The target is an anti-sigma factor antagonist from Streptomycetaceae.

Target sequence: MAVNGNDFRTAVSRWDGQVTVAITGEIDLATAAELESRVKECLAHRPRRIDLDFAQVRFCDCSGAHTLERLHHQAQEEGVVLKVTDVRAPIVARLFDLSGLADLVDG

Starting binder: MSEEEREKIIREIIKLRKQIISAKKIMIKLLKEIREAEGEGDEEDLEYLKKLYRRAEKFVKELAEKVEKLERSL

Modelled complex:
Amino acid sequence: MAVNGNDFRTAVSRWDGQVTVAITGEIDLATAAELESRVKECLAHRPRRIDLDFAQVRFCDCSGAHTLERLHHQAQEEGVVLKVTDVRAPIVARLFDLSGLADLVDG
Amino acid sequence: MSEEEREKIIREIIKLRKQIISAKKIMIKLLKEIREAEGEGDEEDLEYLKKLYRRAEKFVKELAEKVEKLERSL
């Protein structure tokens, strides 16, 4: 639960079989659930690719890592390419390395 | 409870336990990095590593409680 984390938000852009989910703020237990729900809605449209834009993500914990792994697995089962793009916060990159999620990151 | 329902609960328990193990492995790596950051005096890195550690610890506790509840339902 992110106390004082009221700036968490997502914005979805869809174009030509591709989806971008731009994420702002911190990903923790509560906001990871919100992110998962939004991405599952995108998966229901069966796009070729979903990019999770992390340019504005400042923090991600184990709850976030687990959620991303689960979404990646679901996307693979449905033939959808799911990638995380523009990881800029060093601590988020650190979490991805520690969690073994490097194959999820594009670039 | 049907046999199908029991199998679903057991699969969920196994899944949660795997997540706990993964988080604990991350915590072990974090402790090593915390010790290194302390030795180097890197206060900003130390603050972020400790935050990650606390969040991983909370995640493990919450999942362990969920496993206990599921086990009682069997």
């Amino acid at each position: 639960m992110a106390v004082n984390g009221n700036d968490f938000r997502t914005a979805v852009s869809r174009w030509d079989g591709q989806v971008t989910v731009a994420i702002t703020g911190e990903i923790d237990l509560a906001t990871a659930a919100e992110l998962e729900s939004r991405v599952k809605e995108c998966l229901a449209h069966r796009p070729r690719r979903i990019d999770l834009d992390f340019a504005q993500v400042r923090f991600c914990d184990c709850s976030g890592a687990h959620t991303l792994e689960r979404l990646h697995h679901q996307a693979q089962e449905e033939g959808v390419v799911l990638k995380v793009t523009d990881v800029r916060a060093p601590i988020v990159a650190r979490l991805f390395d520690l969690s073994g999620l490097a194959d999820l990151v594009d670039g | 409870m049907s046999e199908e329902e029991r199998e679903k609960i057991i699969r969920e328990i196994i899944k949660l336990r795997k997540q706990i193990i993964s988080a604990k492995k991350i915590m072990i790596k974090l402790l090593k990095e915390i010790r290194e950051a302390e030795g180097e005096g890197d206060e900003e890195d130390l603050e972020y590593l400790k935050k990650l550690y606390r969040r991983a610890e909370k995640f493990v506790k919450e999942l362990a409680e969920k496993v206990e509840k599921l086990e009682r339902s069997l």

Every structure and every effect on binding described here is a prediction model's presumably reasonable guess, and none has been measured.

The first candidate has phenylalanine in place of the binder's Tyr48, and computed binding goes down. In the parent, here the starting design, this tyrosine on the second helix rests against the target's Ile91. The edit removes only a hydroxyl, yet the binder can no longer be placed reliably. The contacts don't explain why.

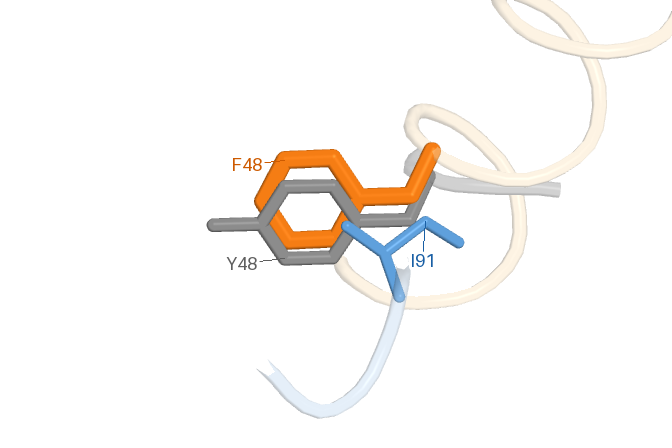
Phenylalanine in place of binder Tyr48 near target Ile91, with the old side chain in gray, the new one in orange and the target in blue. Throughout, dashed lines are the polar contacts of just the one model drawn; the text follows the consensus of the predictions, so the two can differ.

With tryptophan in place of Leu52 and asparagine in place of Arg55, both on the second helix, the binder is disfavored by the calculation. The parent's Leu52 sits against the target's Phe59 and Ile91, while its Arg55 lies on that same phenylalanine and forms a salt bridge with target Asp61. Tryptophan may be too bulky, and asparagine cannot keep the charge pair, but the new pose is too uncertain to test either idea.

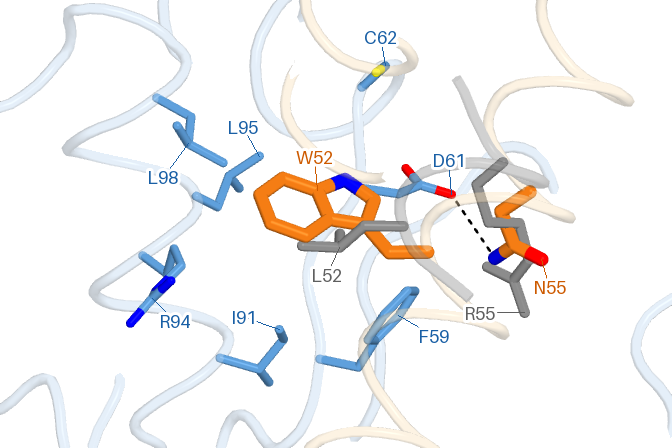
Tryptophan and asparagine in place of binder Leu52 and Arg55, near target Phe59, Asp61 and Ile91.

Next come valine in place of Lys29, on the binder's first helix, and glutamate in place of Leu52. Together they are predicted to weaken binding greatly, and no trustworthy pose emerges. Valine may be too short to reach the target's Leu98 as the lysine does. Glutamate would bring a charge to the target's greasy Phe59 and Ile91, probably a costly trade.

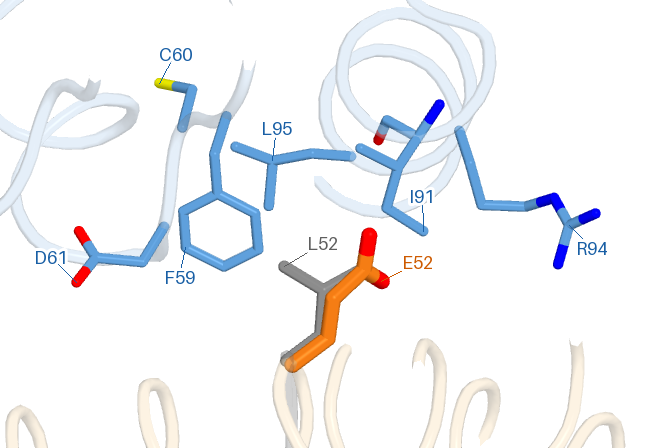
Glutamate in place of binder Leu52, laid onto the parent's pose near target Phe59, Asp61 and Ile91.

A candidate with asparagine in place of Glu33 and isoleucine in place of Arg55 is expected to be a much weaker binder. Both original residues form salt bridges, Glu33 from the first helix to the target's Arg94, and Arg55 to its Asp61. Neutral replacements cannot keep these, though with both edits made at once and the docking uncertain, the cause stays open.

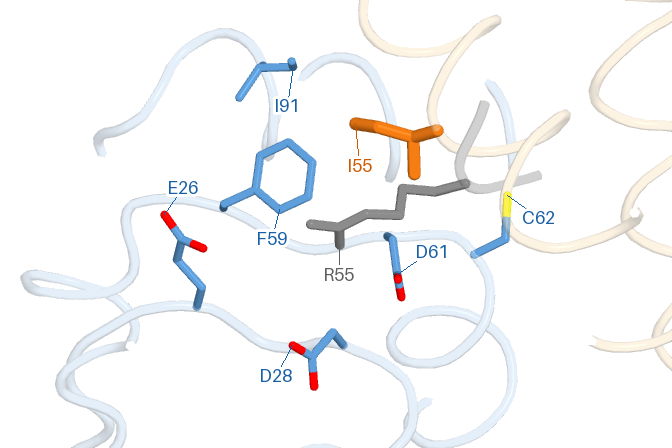
Isoleucine in place of binder Arg55, near target Asp28, Phe59 and Asp61.

Alanine in place of Ile26, along with isoleucine in place of Leu52, sends computed binding sharply down. Ile26, on the binder's first helix, covers the target's Cys62 and Ser99, and alanine would leave much of that surface bare. Isoleucine at 52 stays hydrophobic but branches closer to the backbone, which may fit less well. Again the model offers no dependable pose.

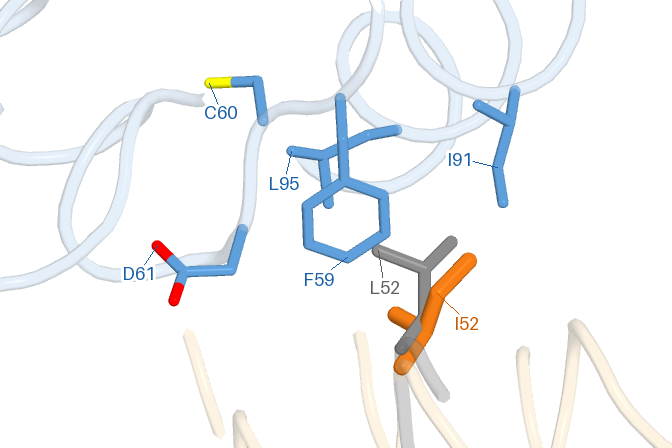
Isoleucine in place of binder Leu52, near target Phe59, Ile91 and Leu95.

Tyrosine in place of Glu62, on the binder's second helix, is favored by the calculation. The glutamate only grazes Leu29 in a target loop, whereas the tyrosine settles against it. A broad aromatic ring plausibly covers a leucine better than a carboxylate can. This candidate becomes the parent.

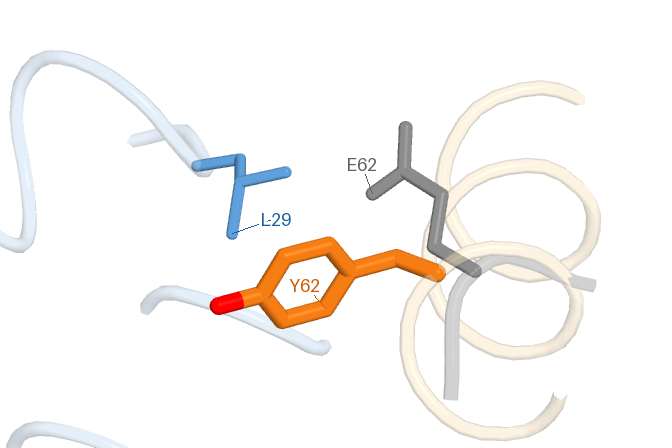
Tyrosine in place of binder Glu62, beside target Leu29.

Methionine in place of Lys51 and asparagine in place of the new Tyr62 make for a far weaker predicted binder. Methionine keeps the lysine's contact with the target's Phe59 but gives up its salt bridge to target Glu26. The small, polar asparagine hardly reaches target Leu29, undoing the packing just gained. Either loss could contribute.

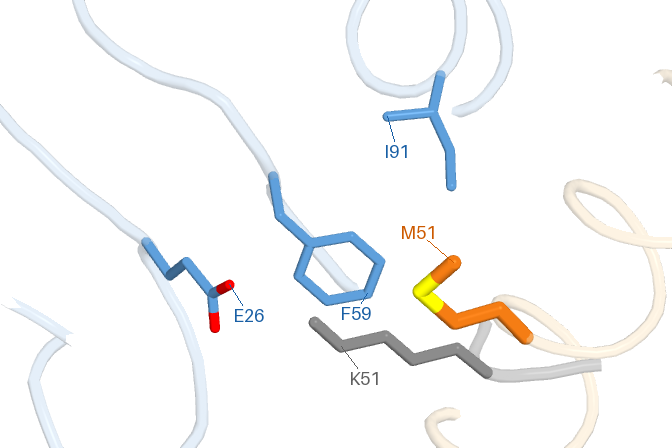
Methionine in place of binder Lys51, near target Glu26, Phe59 and Ile91.

Putting methionine in place of Leu52 and glycine in place of Arg55 is predicted to strengthen binding greatly. The methionine keeps the leucine's contacts with target Phe59, Asp61 and Ile91 and also reaches Leu95, as suits a long, flexible hydrophobic chain. Glycine abandons the arginine's salt bridges to target Asp28 and Asp61 and only brushes the surface, while the binder's Ala56 now meets target Cys62.

Removing the arginine may let the helix sit closer. Asparagine and isoleucine at 55 came with no such gain, but each had a different partner edit, and the credit here cannot be divided either. Both edits pass into the parent.

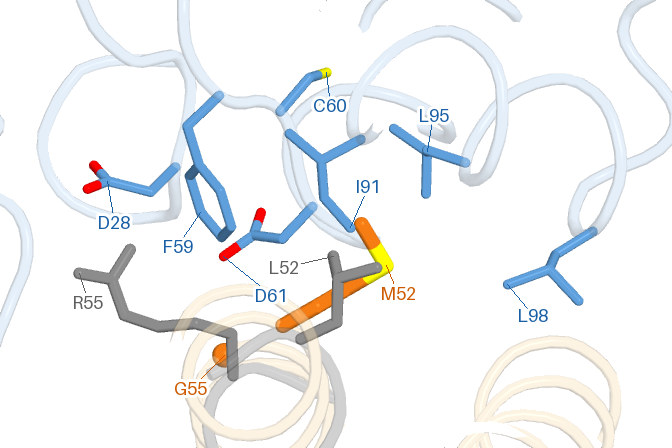
Methionine and glycine in place of binder Leu52 and Arg55, near target Phe59, Asp61, Ile91 and Leu95.

Leucine in place of Met1 and glutamate in place of Gln19 leave computed binding about where it was. The binder's first residue has no lasting contact with the target in either form. On the first helix, Glu19 lies against the target's His66 much as the similarly shaped glutamine does. Neither edit is kept.

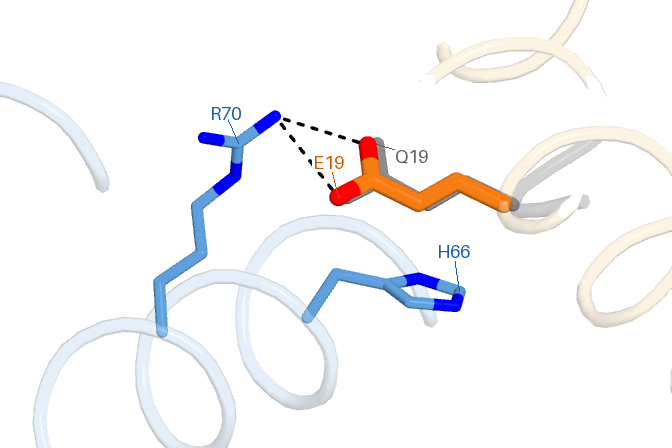
Glutamate in place of binder Gln19, near target His66 and Arg70.

The calculation strongly disfavors methionine in place of Glu33 combined with glutamine in place of Ala56. Met33 touches the target's Arg94 and Leu98 but cannot form the salt bridge, and the binder's Leu30 loses its hold on Leu98. Gln56 stays against target Cys62 and adds a hydrogen bond to its backbone. Despite that bond, a larger residue here may wedge the surfaces apart.

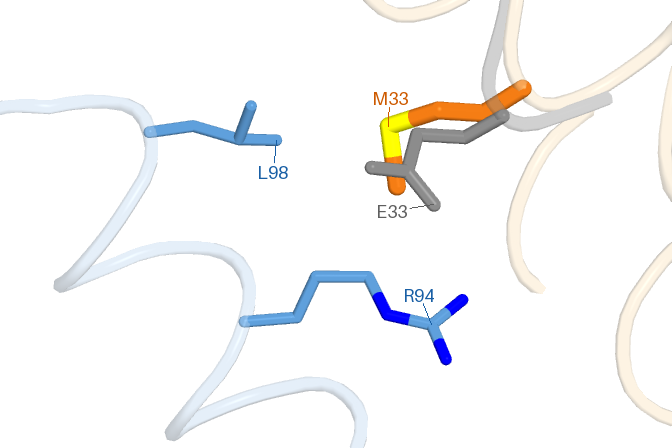
Methionine in place of binder Glu33, near target Arg94 and Leu98.

With alanine in place of Glu33 and proline in place of Glu47, predicted binding is essentially unchanged, and the parent stays. Alanine scarcely contacts the target's Arg94, and position 47 on the binder's second helix has no steady partner before or after. Proline usually strains a helix, but no net cost shows. The Glu33 salt bridge thus looks dispensable, so its loss alone probably doesn't account for the earlier drops.

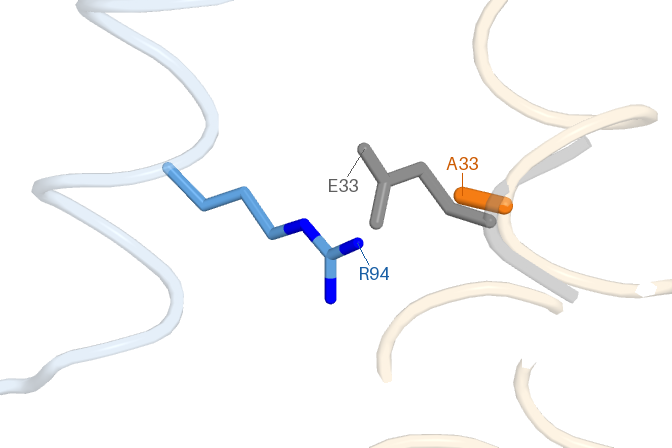
Alanine in place of binder Glu33, near target Arg94.

Glutamate in place of Gln19 returns, now with glutamate in place of the binder's Phe59, and computed binding goes up. Glu19 still lies on the target's His66 and this time forms a salt bridge with its Arg70. Glu59, on the second helix, keeps the ring's contacts with target Cys62, Ser63 and His66 and adds a hydrogen bond to the histidine. The binder's Ser22 also hydrogen-bonds to His66, while its Ile26 slips off target Leu98.

This patch seems to welcome polar and acidic partners. Since Glu19 made little difference earlier, the gain may come from Glu59 or from the pair. Both are carried forward.

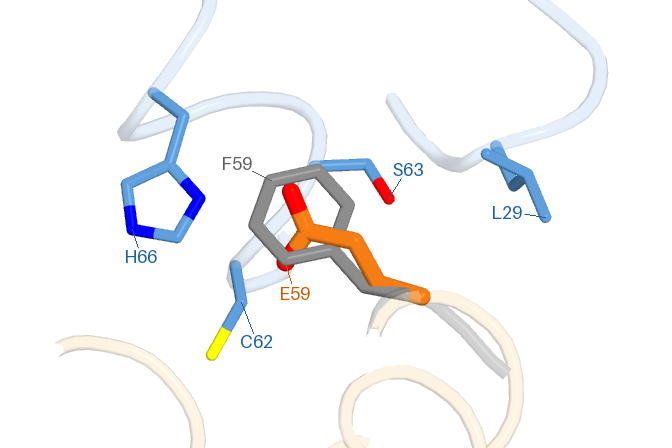
Glutamate in place of binder Phe59, near target Cys62, Ser63 and His66.

Glutamine in place of Ile26, with no other edit, is expected to give a much weaker binder. It still meets the target's Cys62 and Ser99 and even hydrogen-bonds to the serine. Nearby, the binder's Leu30 loses contact with target Leu98 as its Glu33 gains it. The likely lesson is that a hydrogen bond does not repay the loss of hydrophobic packing at this spot.

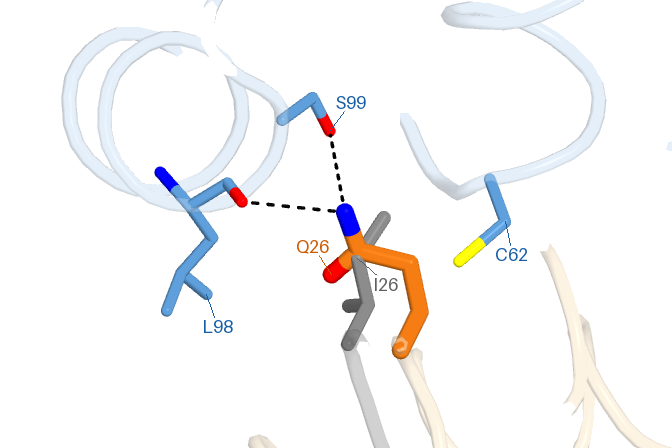
Glutamine in place of binder Ile26, near target Cys62, Leu98 and Ser99.

Arginine in place of Glu19 and isoleucine in place of Leu30 are together predicted to weaken binding. The arginine loses the contact with target His66 and turns the salt bridge to Arg70 into a meeting of positive charges. Ile30, on the first helix, only skims the target's Leu98, where leucine rested firmly. Both changes look unhelpful, though neither is tested alone.

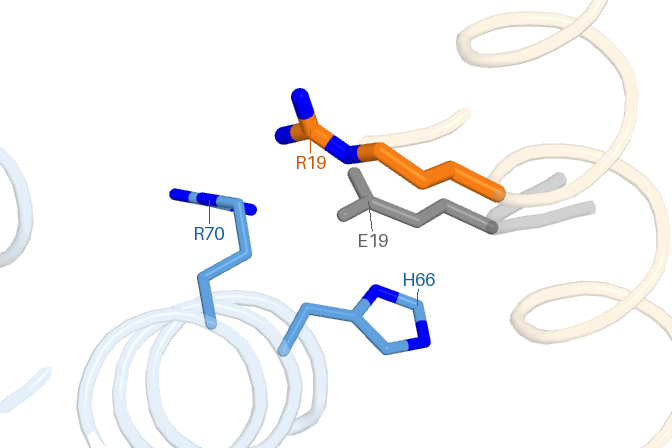
Arginine in place of binder Glu19, near target His66 and Arg70.

Lysine in place of Glu65 makes no real difference to the calculation. Neither side chain at this position on the binder's second helix holds a contact with the target, which probably explains why reversing the charge matters so little. The parent is retained.

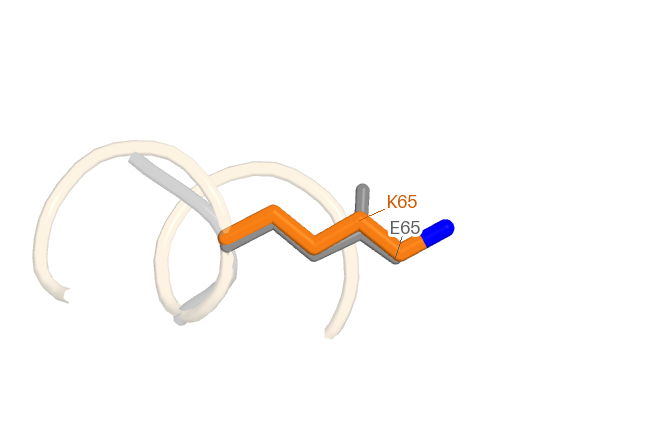
Lysine in place of binder Glu65, with no target residue close enough to be drawn.

A candidate carrying glutamine in place of Lys15 and lysine in place of Leu63 is expected to be a stronger binder, and it becomes the parent. Neither original residue has a steady target contact. Gln15, on the first helix, now leans on the target's Arg70, perhaps more easily without a positive charge. Yet Lys63, on the second, brings its own positive charge near that arginine, and the binder's Glu59 packs less against target His66. The contacts explain this gain only in part.

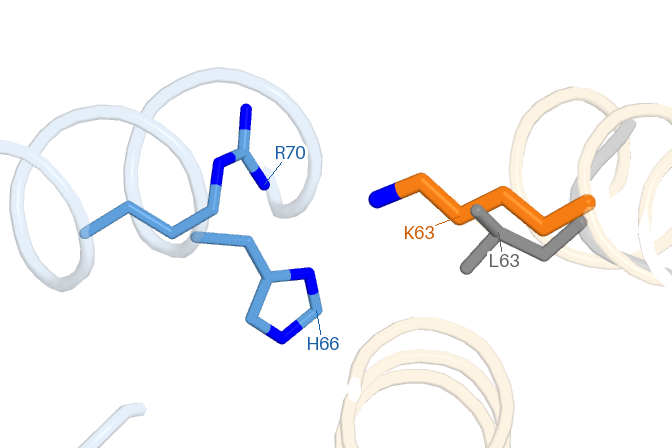
Lysine in place of binder Leu63, near target His66 and Arg70.

That candidate is the best overall, with a confidently modelled interface and far stronger predicted binding than the start. It carries Gln15, Glu19, Met52, Gly55, Glu59, Tyr62 and Lys63.

Final binder: MSEEEREKIIREIIQLRKEIISAKKIMIKLLKEIREAEGEGDEEDLEYLKKMYRGAEKEVKYKAEKVEKLERSL

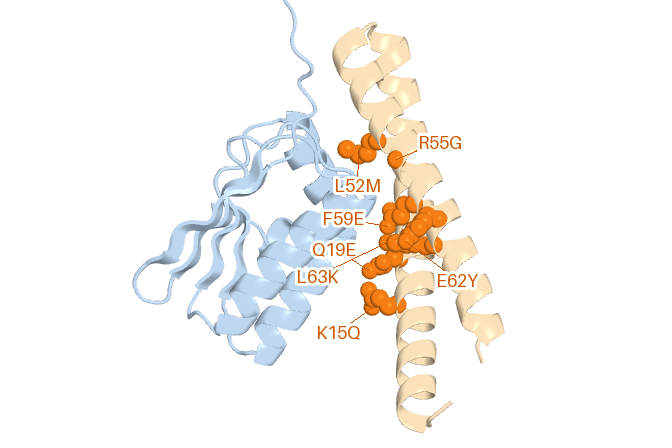
The whole final complex, with the target in pale blue, the binder in pale orange and the side chains that differ from the start as orange spheres.

Against this target, the predictions favor hydrophobic packing from both binder helices. On the first, that means Ile26 against target Cys62, Leu98 and Ser99, with Leu30 and the long chain of Lys29 also on Leu98. On the second, it means Tyr48 against target Phe59 and Ile91, a flexible Met52 reaching on to Leu95, and an aromatic residue at 62 over target Leu29. Small residues at binder positions 55 and 56 accompany that fit.

Around the target's His66 and Arg70, the predictions favor acidic or neutral polar partners: the binder's Glu19, Glu59, Ser22 and Gln15, with Lys63 an unexplained exception. The binder's Lys51 and Asp45 pair with target Glu26 and Arg94, although Lys51 is never edited alone and Asp45 never at all. Binder positions 1, 47 and 65 appear tolerant, and 33 accepts alanine.

The clearest edits to avoid are glutamine at binder position 26 and phenylalanine at 48, each disfavored on its own. Paired edits also caution against alanine at 26, a charged, very bulky or beta-branched residue at 52, a larger residue at 56, and a positive charge at 19.